Interviewer: The target is a YcfA family protein: MPKLPVLTPRDVIRILEKRGFVLDRAKGSHHIYLHPDTKRRTVVPVHRRDLPQGTLLSILKQAGIDREELEELL

The starting antibody Fv is: VH: QVQLVQSGAEVKKPGASVKVSCKAFGYTSTKNSTHWVRQAPGQGLEWVGWIFIKFGITNYAQKFQGRVTMTRDTSISTAYMELSRLRSDDTAVYYCAREGGPDSSSYYFDYWGQGTMVTVSS VL: DIQMTQSPSSVSASVGDRVTIACRASQSDDDYVNWYQQRPGKAPQLLIYATSNRQSGVPSRFSGSGSGTDFTLTINSLQPEDFATYYCQQKSYSTFTFGGGTKLEIK

Designer: All structures and effects on binding here come from computer prediction, not from laboratory measurement.

Interviewer: Numbering each chain sequentially, what does heavy-chain I57L/Y107L do?

Designer: I57 rests on target G20, while Y107 lies against target R10 and R14 and hydrogen-bonds to the R10 backbone. Predicted binding is greatly reduced, with no reliable pose. Leucine lacks tyrosine's ring and hydroxyl, which may matter, though either swap could be responsible.

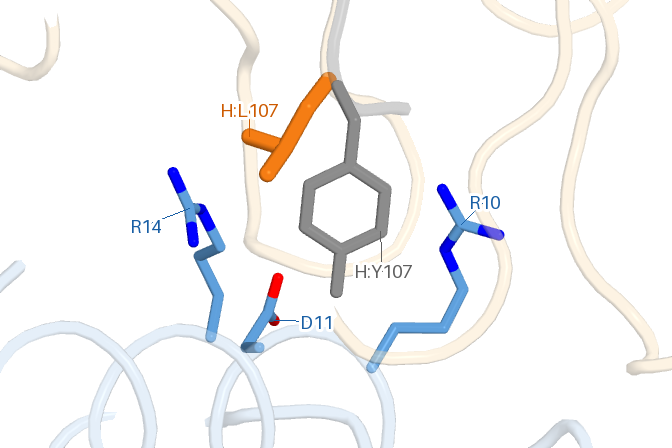
Heavy-chain Y107L, with the old side chain gray, the new one orange, and target R10, D11 and R14 blue. Only one of the repeated predictions is pictured each time, with dashes for its possible hydrogen bonds; the discussion ignores those that don't recur across predictions.

Interviewer: What about heavy-chain S33W/F52W?

Designer: S33 hydrogen-bonds to target R14, and F52 touches target K18 and L73. The pair sharply reduces predicted binding. The antibody's placement becomes uncertain, perhaps because two tryptophans crowd the same target helix.

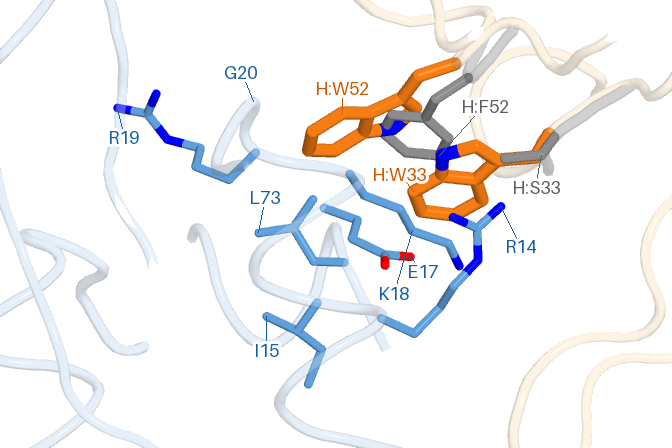
Heavy-chain S33W/F52W near target R14, E17, K18 and L73.

Interviewer: And heavy-chain Y107F with light-chain D30E/K91R?

Designer: Y107 contacts target R10 and R14, D30 forms a salt bridge with R10, and K91 touches R14 while pairing with target E17. Predicted binding is much reduced, and no dependable complex emerges. Every charge is preserved, so side-chain reach or hydrogen-bond geometry probably matters too.

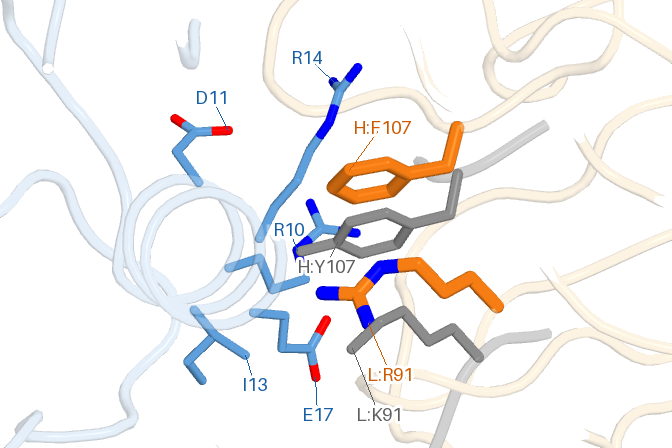
Heavy-chain Y107F and light-chain K91R beside target R10, R14 and E17.

Interviewer: How does heavy-chain Y107H with light-chain S94I fare?

Designer: Y107 hydrogen-bonds to target R10, and S94 makes a backbone hydrogen bond with target E17. Again, predicted binding is strongly reduced, leaving the pose unresolved. Histidine may fall short of tyrosine's reach, or branched isoleucine may disturb the light-chain loop.

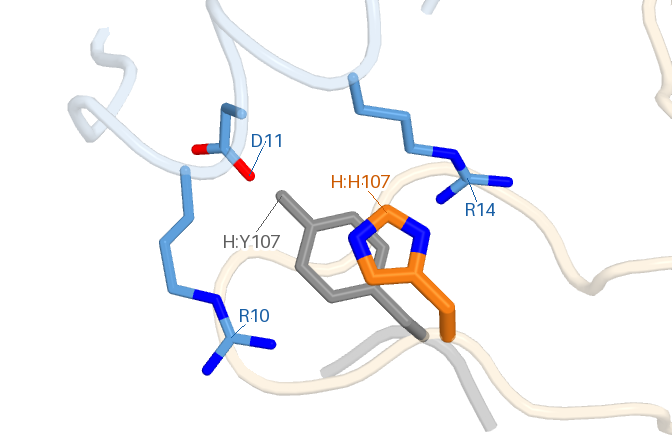
Heavy-chain Y107H with target R10, D11 and R14.

Interviewer: What happens with heavy-chain E99Y and light-chain D31W?

Designer: E99 forms a salt bridge with target R14, while D31 only grazes target R10. This mutant has far weaker predicted binding and no trustworthy pose. Trading two acids for bulky rings plausibly suits these arginines poorly.

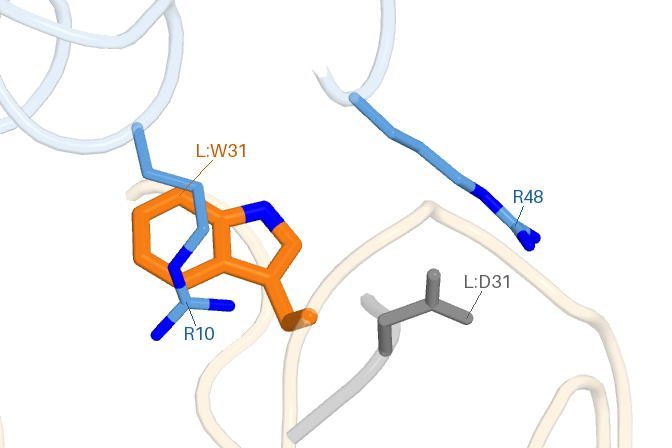
Light-chain D31W near target R10 and R48.

Interviewer: And heavy-chain I57T with light-chain D31N?

Designer: I57 sits against target G20, and D31 is at the fringe of target R10. Predicted binding is greatly improved, making this the best design so far, and both swaps carry forward. T57 now touches target K18 and hydrogen-bonds to its backbone, while N31 has no stable contact. A polar side chain probably suits that exposed backbone, although the light-chain swap may also contribute.

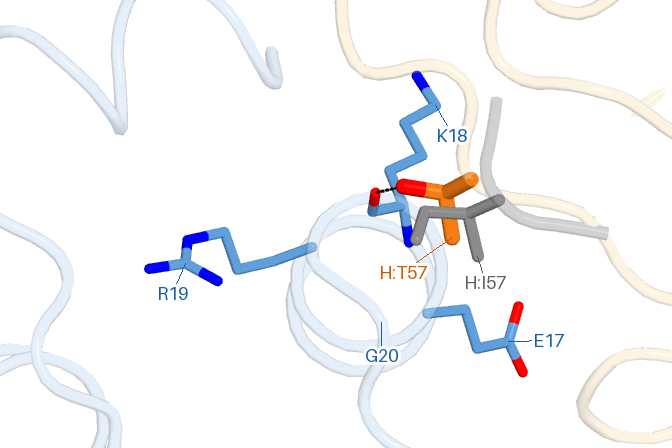
Heavy-chain I57T alongside target E17, K18, R19 and G20.

Interviewer: From there, what does heavy-chain F52Y/S105T with light-chain Y93R do?

Designer: F52 contacts target K18 and L73, S105 brushes target R10 and D11, and Y93 lies on target L23 and H31. Predicted binding is reduced. Y52 keeps the same partners and T105 stays marginal, but R93 merely skims target E17, and light-chain S94 loses its backbone bond to E17. Losing the ring against the target's strands seems the likeliest cause.

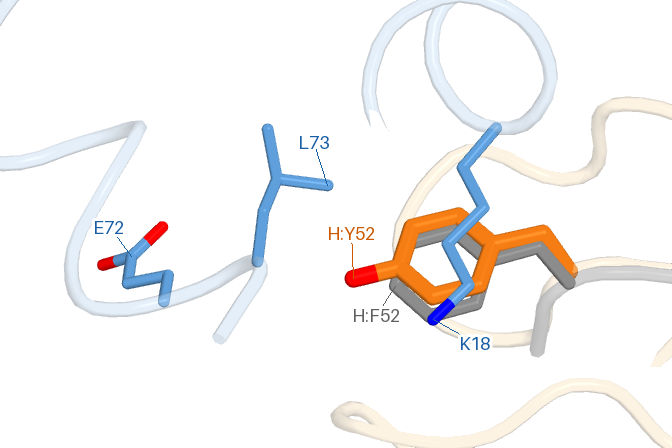
Heavy-chain F52Y near target K18, E72 and L73.

Interviewer: What about heavy-chain S104T with light-chain Y32L?

Designer: S104 scarcely reaches target D11, and Y32 scarcely reaches target R10. Predicted binding is essentially unchanged, so neither swap is kept. T104 has no lasting contact and L32 remains peripheral. Light-chain D30 moves its salt bridge from target R10 to target R49 and gains a backbone bond with R10, so gains and losses may cancel.

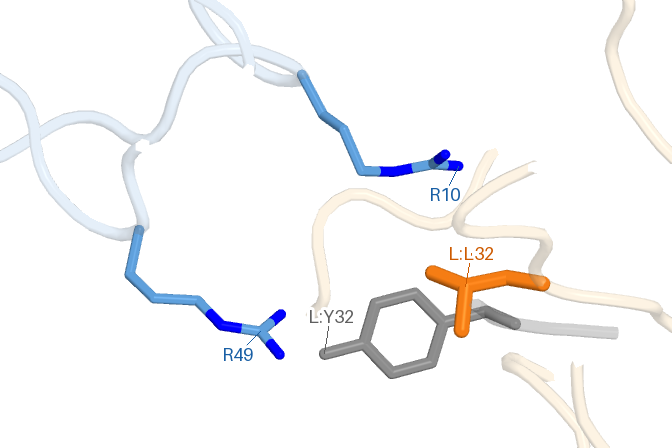
Light-chain Y32L beside target R10 and R49.

Interviewer: How about heavy-chain E99Q/Y107Q?

Designer: E99 pairs with target R14, and Y107 lies along target R10 and R14. The result is a large reduction in predicted binding, without a credible pose. Removing a negative charge and a ring together probably leaves R14 poorly supported.

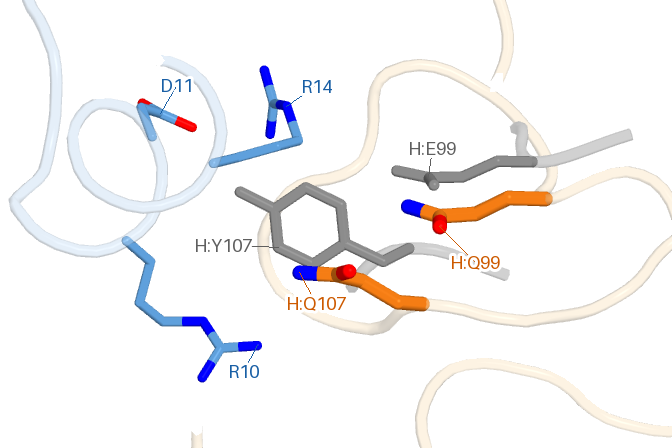
Heavy-chain E99Q/Y107Q with target R10, D11 and R14.

Interviewer: And heavy-chain S105M/Y107R?

Designer: S105 lightly touches target R10 and D11, while Y107 contacts target R14 and bonds to the R10 backbone. Predicted binding is heavily reduced. M105 finds no steady partner, and R107 loses R10 and presses against the similarly charged R14. Heavy-chain W50 leaves R14, and light-chain D30 and K91 lose their salt bridges. In this setting, the added positive charge appears to go uncompensated.

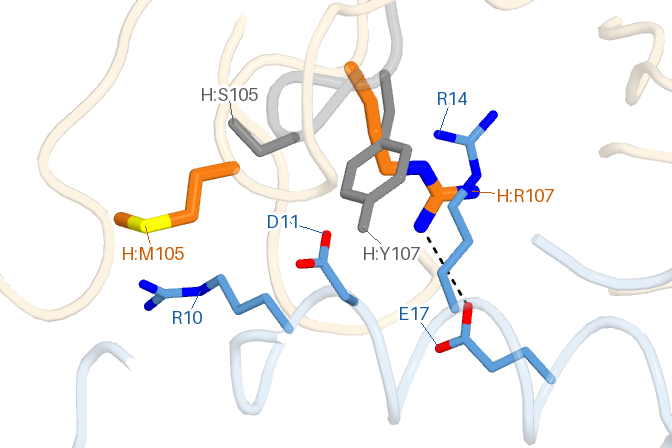
Heavy-chain S105M/Y107R near target R10, D11, R14 and E17.

Interviewer: What comes of heavy-chain F52M/E99V/S106N?

Designer: F52 meets target K18 and L73, E99 pairs with target R14, and S106 has no regular contact. Predicted binding is greatly reduced, and the arrangement is uncertain. Valine cannot form the salt bridge, which is one possible cause among three swaps.

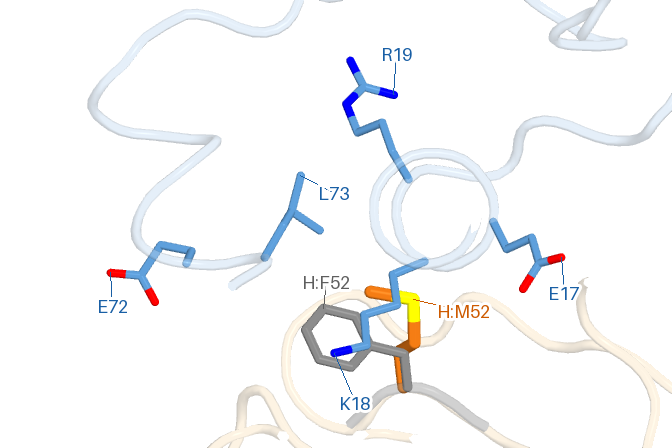
Heavy-chain F52M beside target K18, R19 and L73.

Interviewer: And heavy-chain H35Y/T57R/Y107N?

Designer: Heavy-chain H35 grazes target R14, while T57 and Y107 bond to the target backbone at K18 and R10, respectively. Together the swaps sharply reduce predicted binding. With no reliable pose, disruption of those bonds is only a guess.

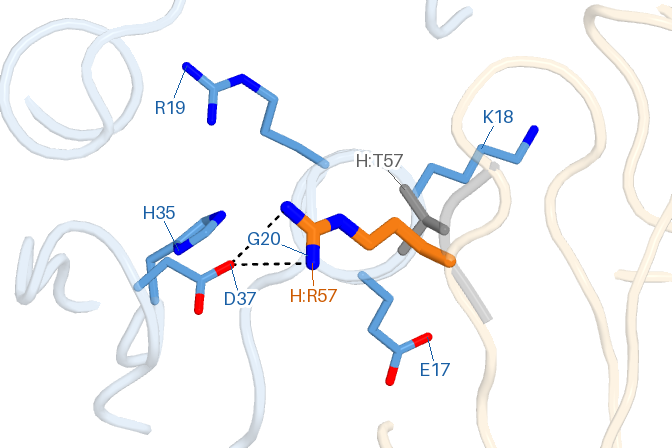
Heavy-chain T57R near target K18, G20, H35 and D37.

Interviewer: What does heavy-chain S105G with light-chain K91E do?

Designer: S105 skims target R10 and D11, and K91 touches target R14 while bridging to target E17. Predicted binding is much reduced. G105 makes a backbone bond with R10, and E91 pairs with R10 in place of light-chain D30. Despite some gains elsewhere, heavy-chain S33 and W50 both lose R14. Reversing the charge near E17 probably rearranges the surrounding network.

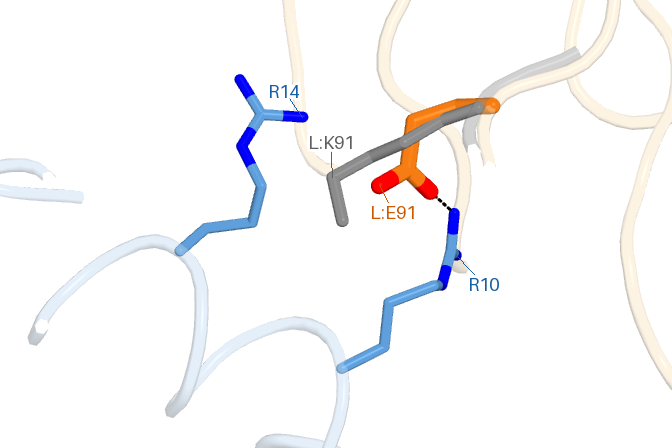
Light-chain K91E with target R10 and R14.

Interviewer: How does heavy-chain F52W/S106W with light-chain D30T fare?

Designer: F52 rests on target K18 and L73, S106 lacks a steady partner, and D30 pairs with target R10. Predicted binding is strongly reduced, with no settled pose. Both mutants containing F52W do badly, hinting at crowding, but neither isolates it, and this one also removes an acid.

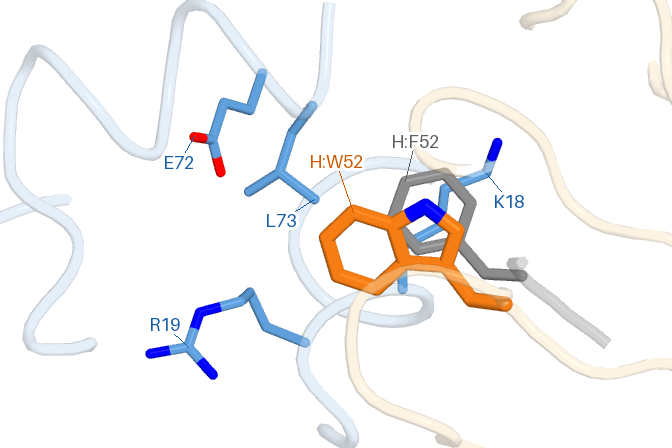
Heavy-chain F52W near target K18, R19, E72 and L73.

Interviewer: What about heavy-chain W50Y/F52D/F55M?

Designer: W50 covers target R14 and E17, F52 covers target K18 and L73, and F55 reaches target R19, E69 and L73. There is a large reduction in predicted binding. Y50 hydrogen-bonds to R14, which light-chain F96 now also leans on, but D52 retains only K18 and M55 only L73. The gains apparently cannot replace the broad aromatic coverage.

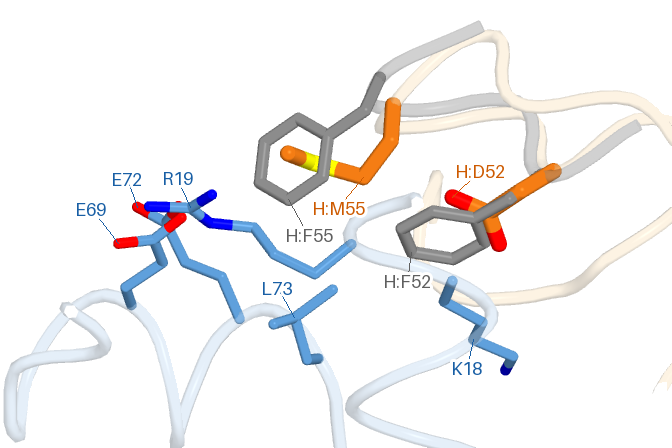
Heavy-chain F52D/F55M beside target K18, R19, E69 and L73.

Interviewer: And heavy-chain S105D with light-chain Y93I/F96S?

Designer: S105 brushes target R10 and D11, Y93 lies on target L23 and H31, and F96 just reaches target R14. Predicted binding is greatly reduced, and the contacts cannot be trusted. Removing two rings may deprive the light-chain loop of both contact surface and internal support.

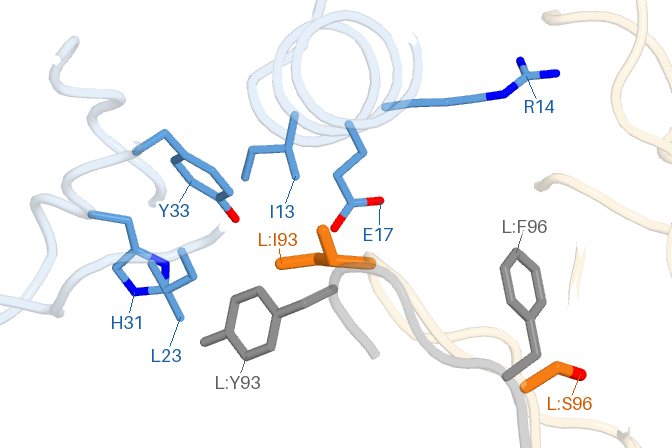
Light-chain Y93I/F96S near target I13, R14, L23 and H31.

Interviewer: What happens with heavy-chain S33F/D103Y?

Designer: S33 hydrogen-bonds to target R14, while D103 has no consistent contact. Predicted binding is improved, so both swaps join the best design so far. F33 lies against target R14 and K18, and Y103 reaches target L7, D11 and L74, with a backbone hydrogen bond to K18. Heavy-chain W50, F52 and T57 each give up some contact, and light-chain K91 sits near R14's like charge. The new ring contacts presumably outweigh those costs, though neither swap is tested alone.

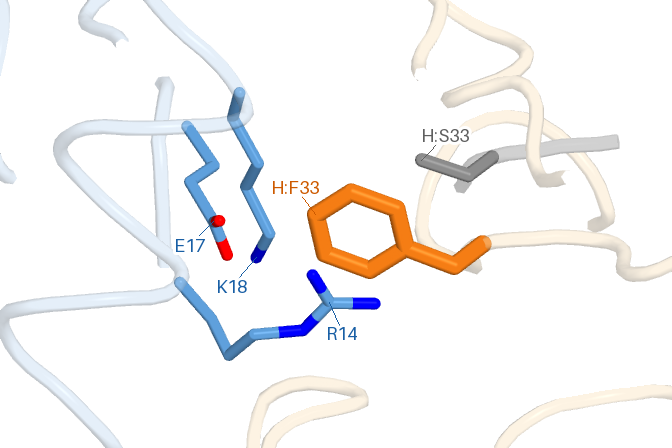
Heavy-chain S33F with target R14, E17 and K18.

Interviewer: And heavy-chain T57H/S104R/Y107R?

Designer: T57 bonds to the backbone of target K18, S104 grazes target R14, and Y107 rests on target R10 and R14. This mutant improves predicted binding, and all three swaps are kept. The pose shifts, with H57 touching target R19 and G20 and bonding to the R19 backbone. R104 gains a backbone bond with target D11 and a salt bridge with target D50. Heavy-chain G101 makes a backbone bond with R14, while heavy-chain E99 loses its salt bridge and F55 leaves target L73.

R107 again lies against the positive R14, but now also pairs with target E17. That compensation may explain why arginine is tolerated here, unlike in heavy-chain S105M/Y107R.

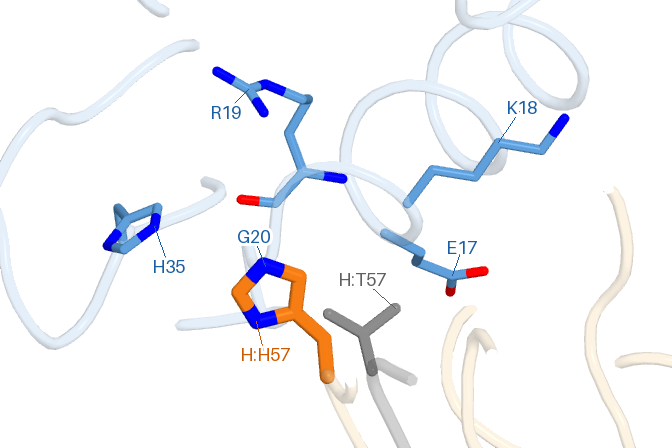
Heavy-chain T57H beside target K18, R19, G20 and H35.

Interviewer: Which design is best overall?

Designer: The one carrying heavy-chain S33F/I57H/D103Y/S104R/Y107R and light-chain D31N. Its predicted binding is greatly improved over the start, and its interface is modelled with confidence.

Its sequence is: VH: QVQLVQSGAEVKKPGASVKVSCKAFGYTSTKNFTHWVRQAPGQGLEWVGWIFIKFGHTNYAQKFQGRVTMTRDTSISTAYMELSRLRSDDTAVYYCAREGGPYRSSRYFDYWGQGTMVTVSS VL: DIQMTQSPSSVSASVGDRVTIACRASQSDDNYVNWYQQRPGKAPQLLIYATSNRQSGVPSRFSGSGSGTDFTLTINSLQPEDFATYYCQQKSYSTFTFGGGTKLEIK

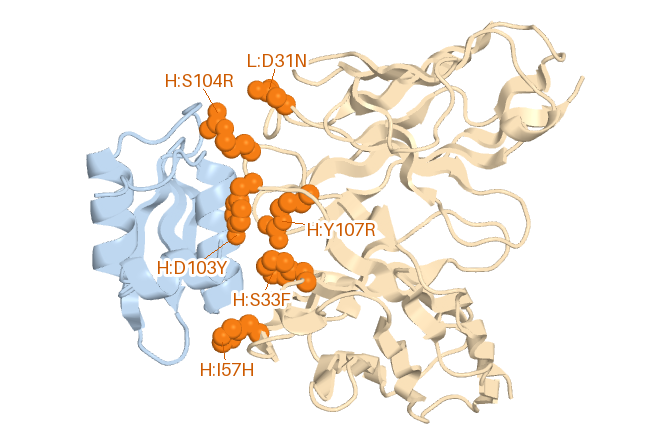
The whole final complex, with the target pale blue, the antibody pale orange, and side chains that differ from the start as orange spheres.

Interviewer: What does this target want from a binder?

Designer: The predictions favor aromatic rings along the target helix bearing R14, E17 and K18, supplied by heavy-chain F33, W50 and F52. They also favor rings on the flanking hydrophobic patches: heavy-chain Y103 against target L7, I15 and L74, and light-chain Y93 against target I13, H31 and V46.

Around these, they favor a hydrogen-bonding side chain at heavy-chain position 57 and complementary charges. Light-chain D30 meets target R10, light-chain K91 and heavy-chain R107 meet target E17, and heavy-chain R104 meets target D50.

They disfavor stripping rings from heavy-chain 52 or light-chain 93, placing tryptophans at heavy-chain 33 and 52, reversing the charge at light-chain 91, and adding positive charge at heavy-chain 107 without an acidic partner. Mutants replacing heavy-chain E99 also fare badly, although its salt bridge is absent from the final pose. Since every mutant combines swaps, these preferences are inferences that depend on the neighboring residues.